Biochemist: How does a binder cover greasy side chains and satisfy an exposed strand edge when charged residues border both? The target is an ACT domain-containing protein from the Telluria group, possibly just one domain of it.

Target: MPIPAPPRYSGSMELHEKIFRLRVERDVATATMETVLAVLRRGGLGLHSLSMAPGRHGVDVHVRVQADAPEPLLLCRLRLCNIIGVLKIRELPSAPDRRT

Starting minibinder: EKKIKAIPKEQIFDDAIELLIKLFDYFPEYEFYVYFPEKEGEKIKIKVGDLTLELQYIDDGEGWTLYFKNASDKDKAKFKKVLKENNFKIKIA

This is the structural model for those sequences.
Amino acid sequence: MPIPAPPRYSGSMELHEKIFRLRVERDVATATMETVLAVLRRGGLGLHSLSMAPGRHGVDVHVRVQADAPEPLLLCRLRLCNIIGVLKIRELPSAPDRRT
Amino acid sequence: EKKIKAIPKEQIFDDAIELLIKLFDYFPEYEFYVYFPEKEGEKIKIKVGDLTLELQYIDDGEGWTLYFKNASDKDKAKFKKVLKENNFKIKIA
Repeated sequence: MPIPAPPRYSGSMELHEKIFRLRVERDVATATMETVLAVLRRGGLGLHSLSMAPGRHGVDVHVRVQADAPEPLLLCRLRLCNIIGVLKIRELPSAPDRRT
Repeated sequence: EKKIKAIPKEQIFDDAIELLIKLFDYFPEYEFYVYFPEKEGEKIKIKVGDLTLELQYIDDGEGWTLYFKNASDKDKAKFKKVLKENNFKIKIA
């Protein structure tokens, strides 16, 4: 029987985490990032870290986000995918599929 | 007599990001990293190229305070000018 993480009675929360790598269009990077961050805020996600670095074809952005369930992270990926100005999105490995 | 109040994650998110975006507009060749604290009241760490900054909210009438960790006086002055020109409500420690 596949069993998720132990019940919350252990006093620790089940932490789900993902790292999204975005390529953001340079000419609209500021407005695009405001939209990205609004999506993260609306999803109720914890933001662990954010990086922005200039790249050849846009701005490379990494966001490391956390939630207490997997569904908000899945929805977040779908919403980020639809943002005009986000040219590419890739999910990076953030945690193995393994109970803690 | 004020209680020290933890900043909601949404407010920390908005304030730090507004600063980051403005700095990115001013210094587009720099790499930027922002690390948000797990505990409320702790400092947000911001790396801009080789510079390390820290941002802390103090809910006792001071608001946001920016700390320079390894900046020269010249770099500090440059950042202070940018913050003033963009009307950031940030106290520089």

Structural biologist: Every structure and outcome here is a computational estimate, and none has been measured. Mutations are always in the binder, and the residues they contact are the target's.

Biochemist: Take F32M. Strand residue Phe32 makes a backbone hydrogen bond with target Met52.

Structural biologist: The mutant ranks higher and becomes the reference. Met32 keeps that bond, and binder Val34 now rests against Leu50, so the strand may sit better.

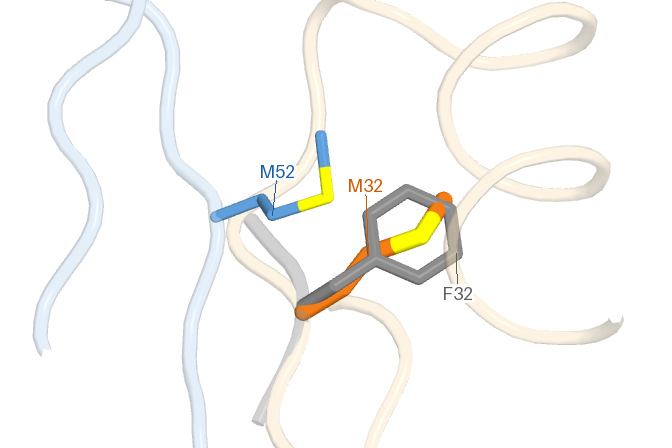
F32M beside target Met52, with the old side chain gray, the new one orange and target residues blue. Only one of the repeated predictions is pictured each time, with dashes for its possible hydrogen bonds; some don't hold up in repeat predictions, and the text doesn't count them.

Biochemist: And V34L? Val34 both touches Leu50 and pairs with its backbone.

Structural biologist: It scores below the reference. Leu34 retains the pairing but loses the packing, perhaps fitting poorly in this pose.

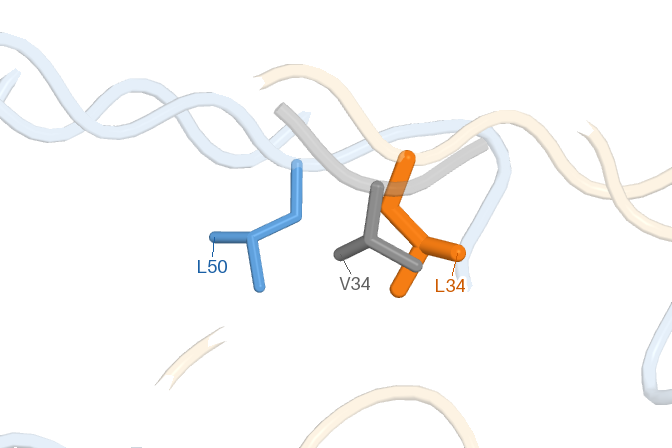
V34L beside target Leu50.

Biochemist: In the helix, Phe24 covers Met52, Ala53, Pro54 and Val59. What does F24Y do?

Structural biologist: The modelled interaction gets weaker. Tyr24 gains Ala29 but leaves Ala53 and Pro54; its hydroxyl probably suits this nonpolar patch poorly.

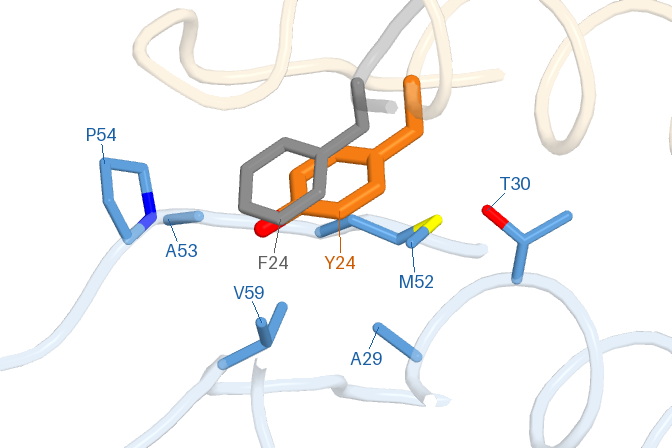
F24Y among target Ala29, Met52, Ala53, Pro54 and Val59.

Biochemist: What about F13Q/I17V/F36D? Both phenylalanines touch Leu47, Phe36 pairs with the His48 backbone, and Ile17 meets Leu37 and Leu50.

Structural biologist: Predicted affinity is far lower. Val17 keeps its partners, but Gln13 has no steady contact, and Asp36 touches His48 without pairing. Uncovering Leu47 plausibly contributes, though the mutations aren't separated.

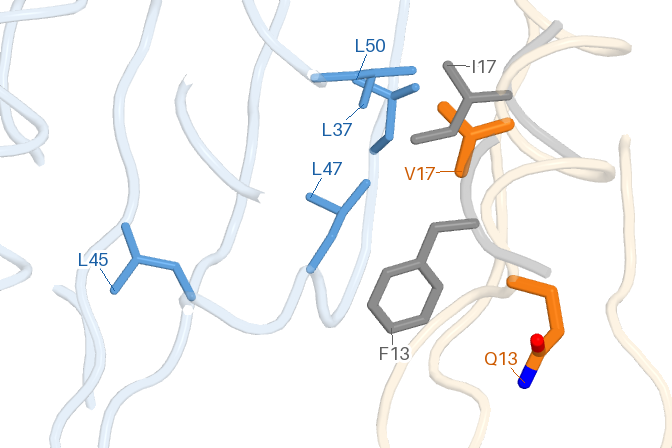
I17V and F13Q near target Leu37, Leu47 and Leu50.

Biochemist: Loop residue Glu31 lies against Ala53. How does E31W fare?

Structural biologist: It ranks lower. Trp31 still reaches only Ala53, so its large ring may be left mostly exposed.

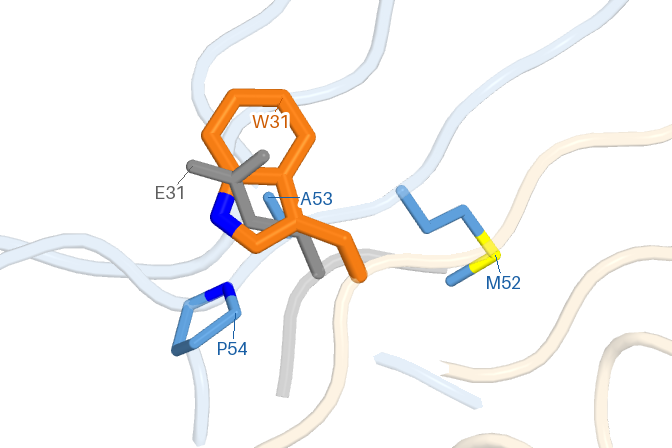
E31W near target Met52, Ala53 and Pro54.

Biochemist: And D25L, where Asp25 just grazes Thr30?

Structural biologist: The modelled interface deteriorates sharply. Leu25 brushes Arg26 and Thr30. These polar neighbours may prefer a carboxylate, but such faint contacts don't explain so large a drop.

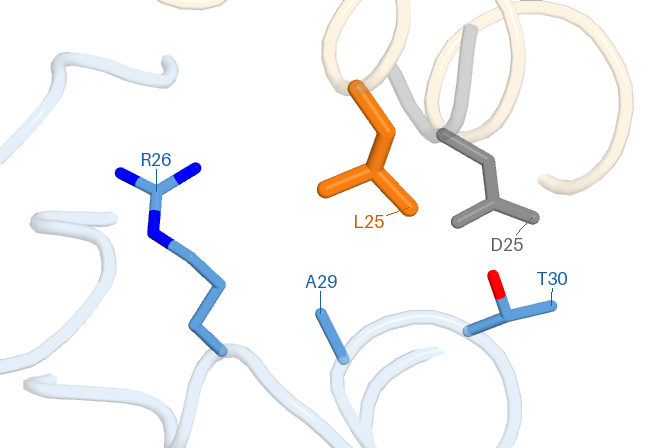
D25L near target Arg26, Ala29 and Thr30.

Biochemist: Consider I21L/F24M/V34L. Ile21 touches Thr30 and Met33, Phe24 the patch around Met52, and Val34 Leu50.

Structural biologist: This scores above the reference and replaces it. The pose shifts: Leu21 meets Arg26, Ala29, Met52 and Val59, Met24 keeps the whole patch, and Leu34 lies against Leu50. Binder Ile4 gains Gln66, Ala67 and Asp68, while Asp14 loses its salt bridge to Arg41. V34L was unfavorable alone, so its effect may depend on the pose.

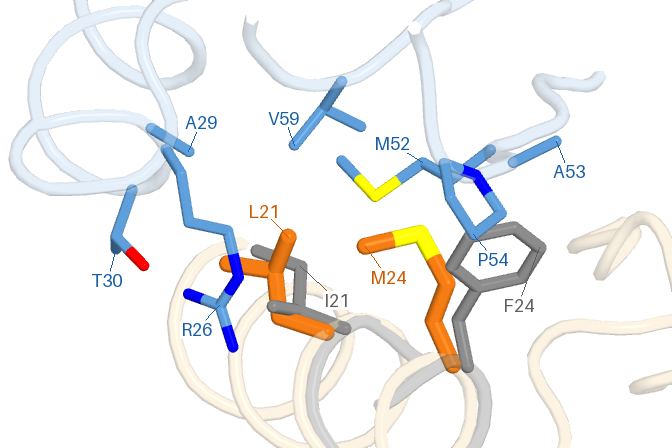
F24M and I21L near target Arg26, Ala29, Met52 and Val59, with the old binder laid onto the new pose.

Biochemist: What of I4L/D14M/M24F? Ile4 and Met24 sit as you describe, and Asp14 touches Thr30, close to the like-charged Glu34.

Structural biologist: It ranks far lower. The pose moves, and although Met14 spreads along the target helix, Leu4 loses steady contact and Phe24 reaches only Pro54 and Gly55. Binder Lys5 also stops pairing with Leu47. Those losses probably outweigh the gain.

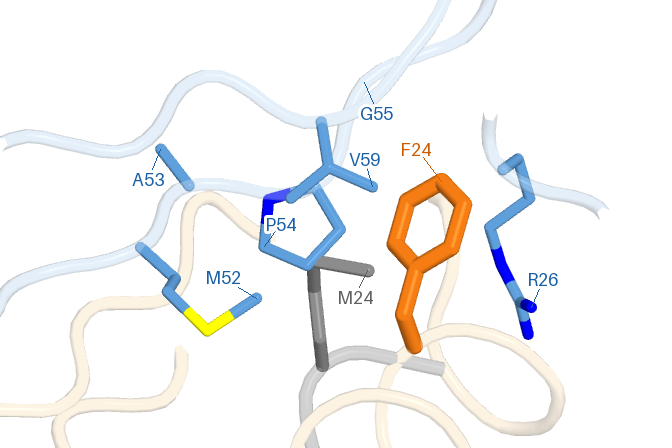
M24F near target Met52, Pro54, Gly55 and Val59.

Biochemist: And L21H? Leu21 has its nonpolar partners and a backbone hydrogen bond to Arg26.

Structural biologist: The modelled interaction gets much weaker. In a shifted pose, His21 hydrogen-bonds to Thr30 and the Arg26 backbone but leaves Met52 and Val59. Polar bonds apparently cannot replace that burial.

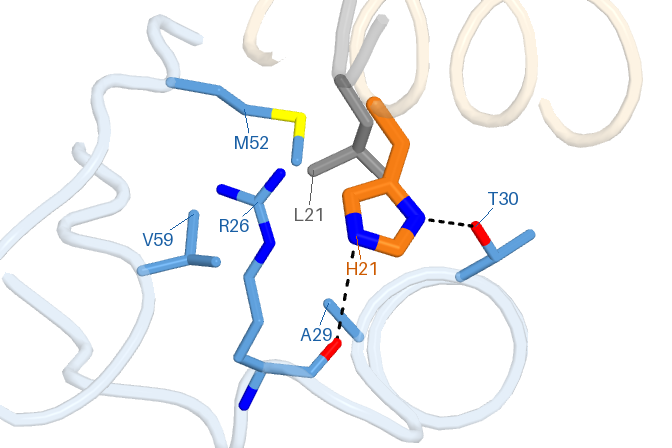
L21H among target Arg26, Thr30, Met52 and Val59.

Biochemist: Phe36 now touches Leu47 and Leu50 while pairing with His48. What happens with F36H?

Structural biologist: Predicted affinity is about the same, and the reference stays. His36 keeps only the pairing. Binder Ile7 picks up Leu47, which may compensate.

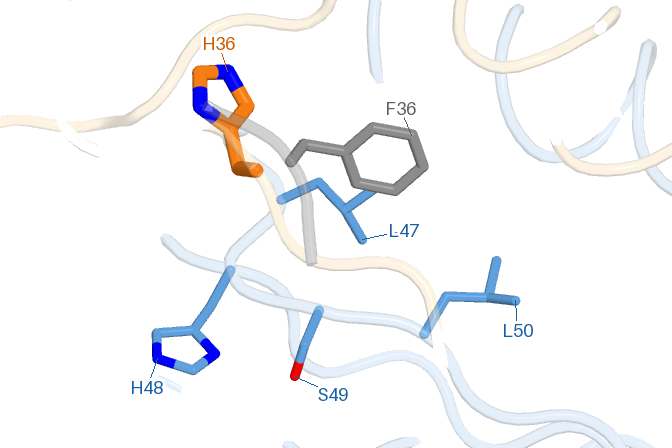
F36H beside target Leu47, His48 and Leu50.

Biochemist: How about D14R/E31W/Y33H? Asp14 is still near Glu34, Glu31 contacts Ser51 and Ala53, and Tyr33 touches Ser51.

Structural biologist: The modelled interface improves, giving a new reference. Arg14 forms a salt bridge with Glu34, His33 hydrogen-bonds to Ser51, and Trp31 spans Ser51, Met52, Ala53, Asp60 and His62, much more than it reached earlier. Turning repulsion into attraction is a plausible benefit, but no single mutation can take the credit.

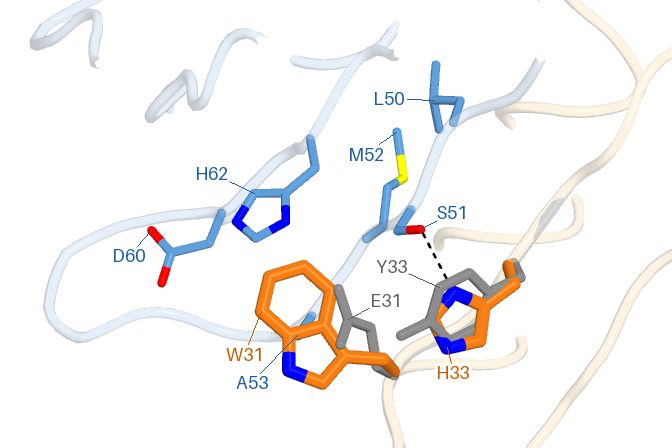
E31W and Y33H near target Ser51, Ala53, Asp60 and His62.

Biochemist: And K9Y/E10Q/D25E? Lys9 and Glu10 skim Arg41, Glu10 also skims Leu37, and Asp25 now has a salt bridge with Arg26.

Structural biologist: It scores below the reference. The pose shifts, with Tyr9 against Arg41 and Gln10 just reaching Glu34. Glu25 loses the bridge and binder Ile4 loses contacts, either of which could be costly.

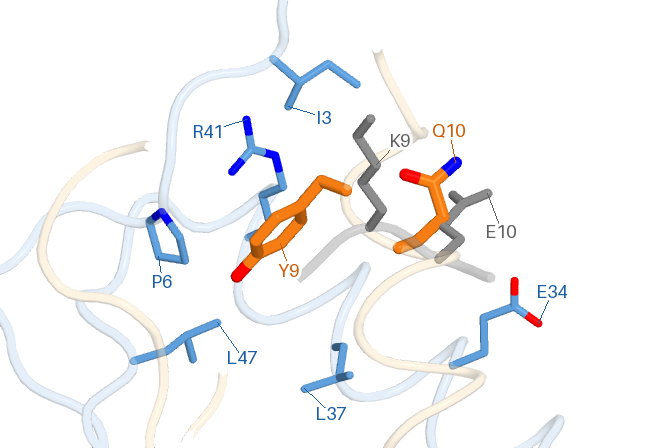
K9Y and E10Q near target Glu34, Leu37 and Arg41.

Biochemist: Take E10Q/E29K/Y35E. Glu10 is peripheral, Glu29 has no steady partner, and Tyr35 lies over His48 and Ser49.

Structural biologist: It ranks about level and isn't kept. Gln10 hydrogen-bonds to Glu34, Lys29 remains unengaged, and Glu35 keeps both partners, suggesting that a ring is optional there.

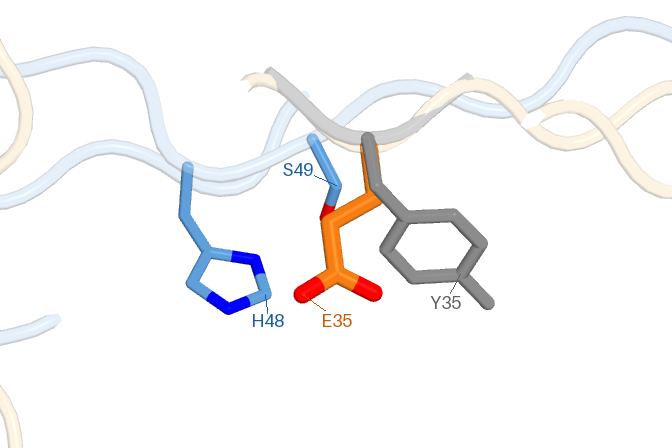
Y35E beside target His48 and Ser49.

Biochemist: What about I7F/D25E/W31E? Loop residue Ile7 nestles among Leu37, Leu40, Arg41, Leu45 and Gly46, Asp25 bridges to Arg26, and Trp31 lies across the sheet.

Structural biologist: The modelled interaction hardly changes, so the reference stands. Phe7 keeps only the helical partners, Glu25 holds the bridge, and Glu31 touches Ala53 and hydrogen-bonds to Ser51. Tryptophan seems dispensable, at least in this combination.

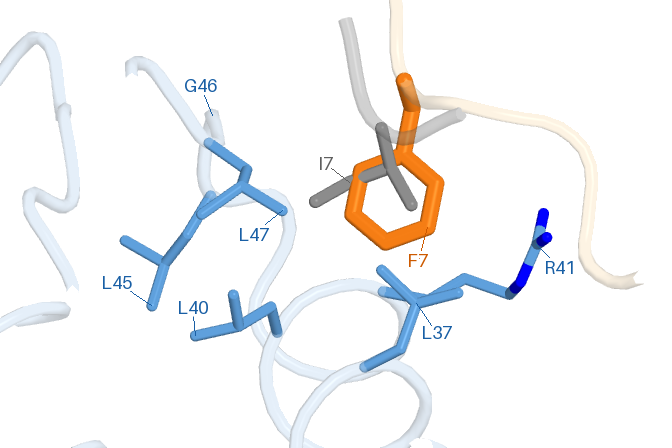
I7F among target Leu37, Leu40, Arg41, Leu45 and Gly46.

Biochemist: Ile17 now touches Thr30, Met33, Leu50 and Met52. What does I17V do alone?

Structural biologist: It scores alongside the reference, which stays. Val17 retains both methionines, and that may be enough.

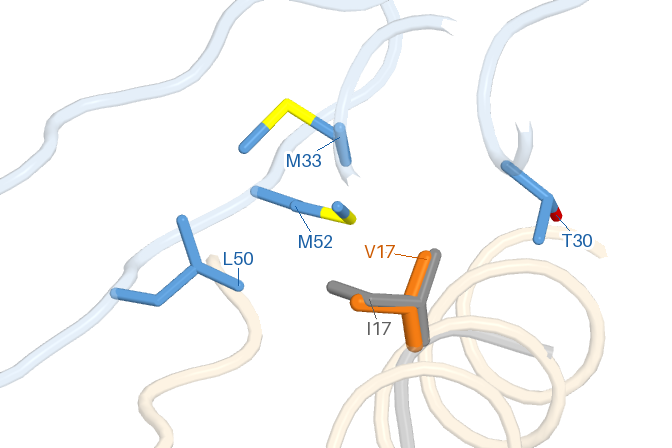
I17V among target Thr30, Met33, Leu50 and Met52.

Biochemist: And L21N/P28V/Y35N? Leu21 meets Arg26, Ala29 and Met52, Pro28 grazes Pro54, and Tyr35 covers His48 and Ser49.

Structural biologist: Predicted affinity is much lower. Asn21 hydrogen-bonds to Arg26 and Thr30 but gives up the nonpolar contacts, Val28 has no steady partner, and Asn35 hardly reaches its neighbours. This echoes L21H, though all three mutations could contribute.

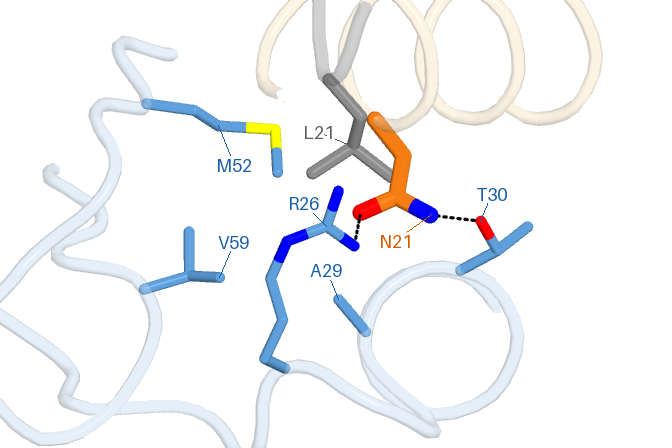
L21N among target Arg26, Ala29, Thr30 and Met52.

Biochemist: What does D25E do by itself, given Asp25's bridge to Arg26?

Structural biologist: It ranks lower. Glu25 loses the bridge, and binder Lys5 loses its bonds to Leu47 and Gln66. Glutamate did bridge in I7F/D25E/W31E, so the longer side chain seems able to pair, just less reliably.

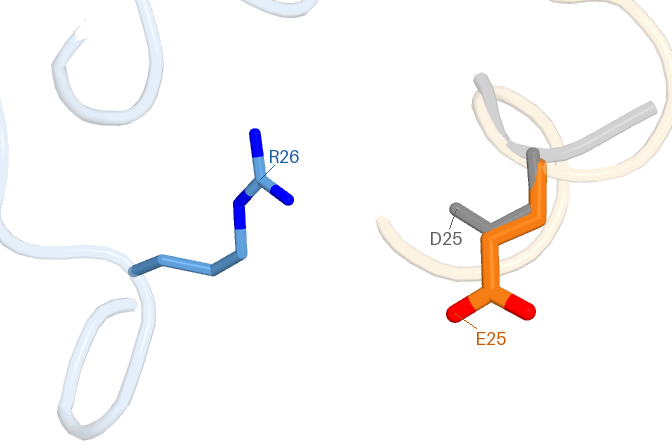
D25E beside target Arg26.

Biochemist: Which design ranks highest overall?

Structural biologist: The one combining F32M, I21L/F24M/V34L and D14R/E31W/Y33H. It scores far above the start, with a confidently predicted interface.

Its sequence: EKKIKAIPKEQIFRDAIELLLKLMDYFPEYWMHLYFPEKEGEKIKIKVGDLTLELQYIDDGEGWTLYFKNASDKDKAKFKKVLKENNFKIKIA

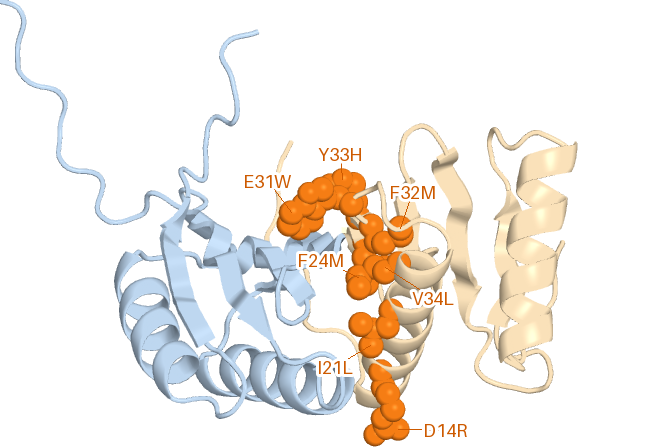
The final complex, with the target pale blue, the binder pale orange and side chains that differ from the start as orange spheres.

Biochemist: So what does this target want from a binder?

Structural biologist: The predictions favor a binder strand whose residues 32, 34 and 36 pair with the backbone of target Met52, Leu50 and His48. Beside it, binder Phe13, Ile17, Leu21 and Met24 supply nonpolar side chains for the surface between the target's helix and strand, while Ile4, Lys5 and Ile7 extend the interface along a loop. At the rim, the favored charges are complementary: Arg14 facing target Glu34, and the short Asp25 facing target Arg26.

Binder positions 17 and 35 appear to allow some variation, as does 36 if its pairing survives. The predictions disfavor polar residues at 21, tyrosine at 24, leucine at 25, and combinations that uncover target Leu47 or dislodge the loop. Positions 31 and 34 need judging in context, since mutations that score lower alone appear in the top design.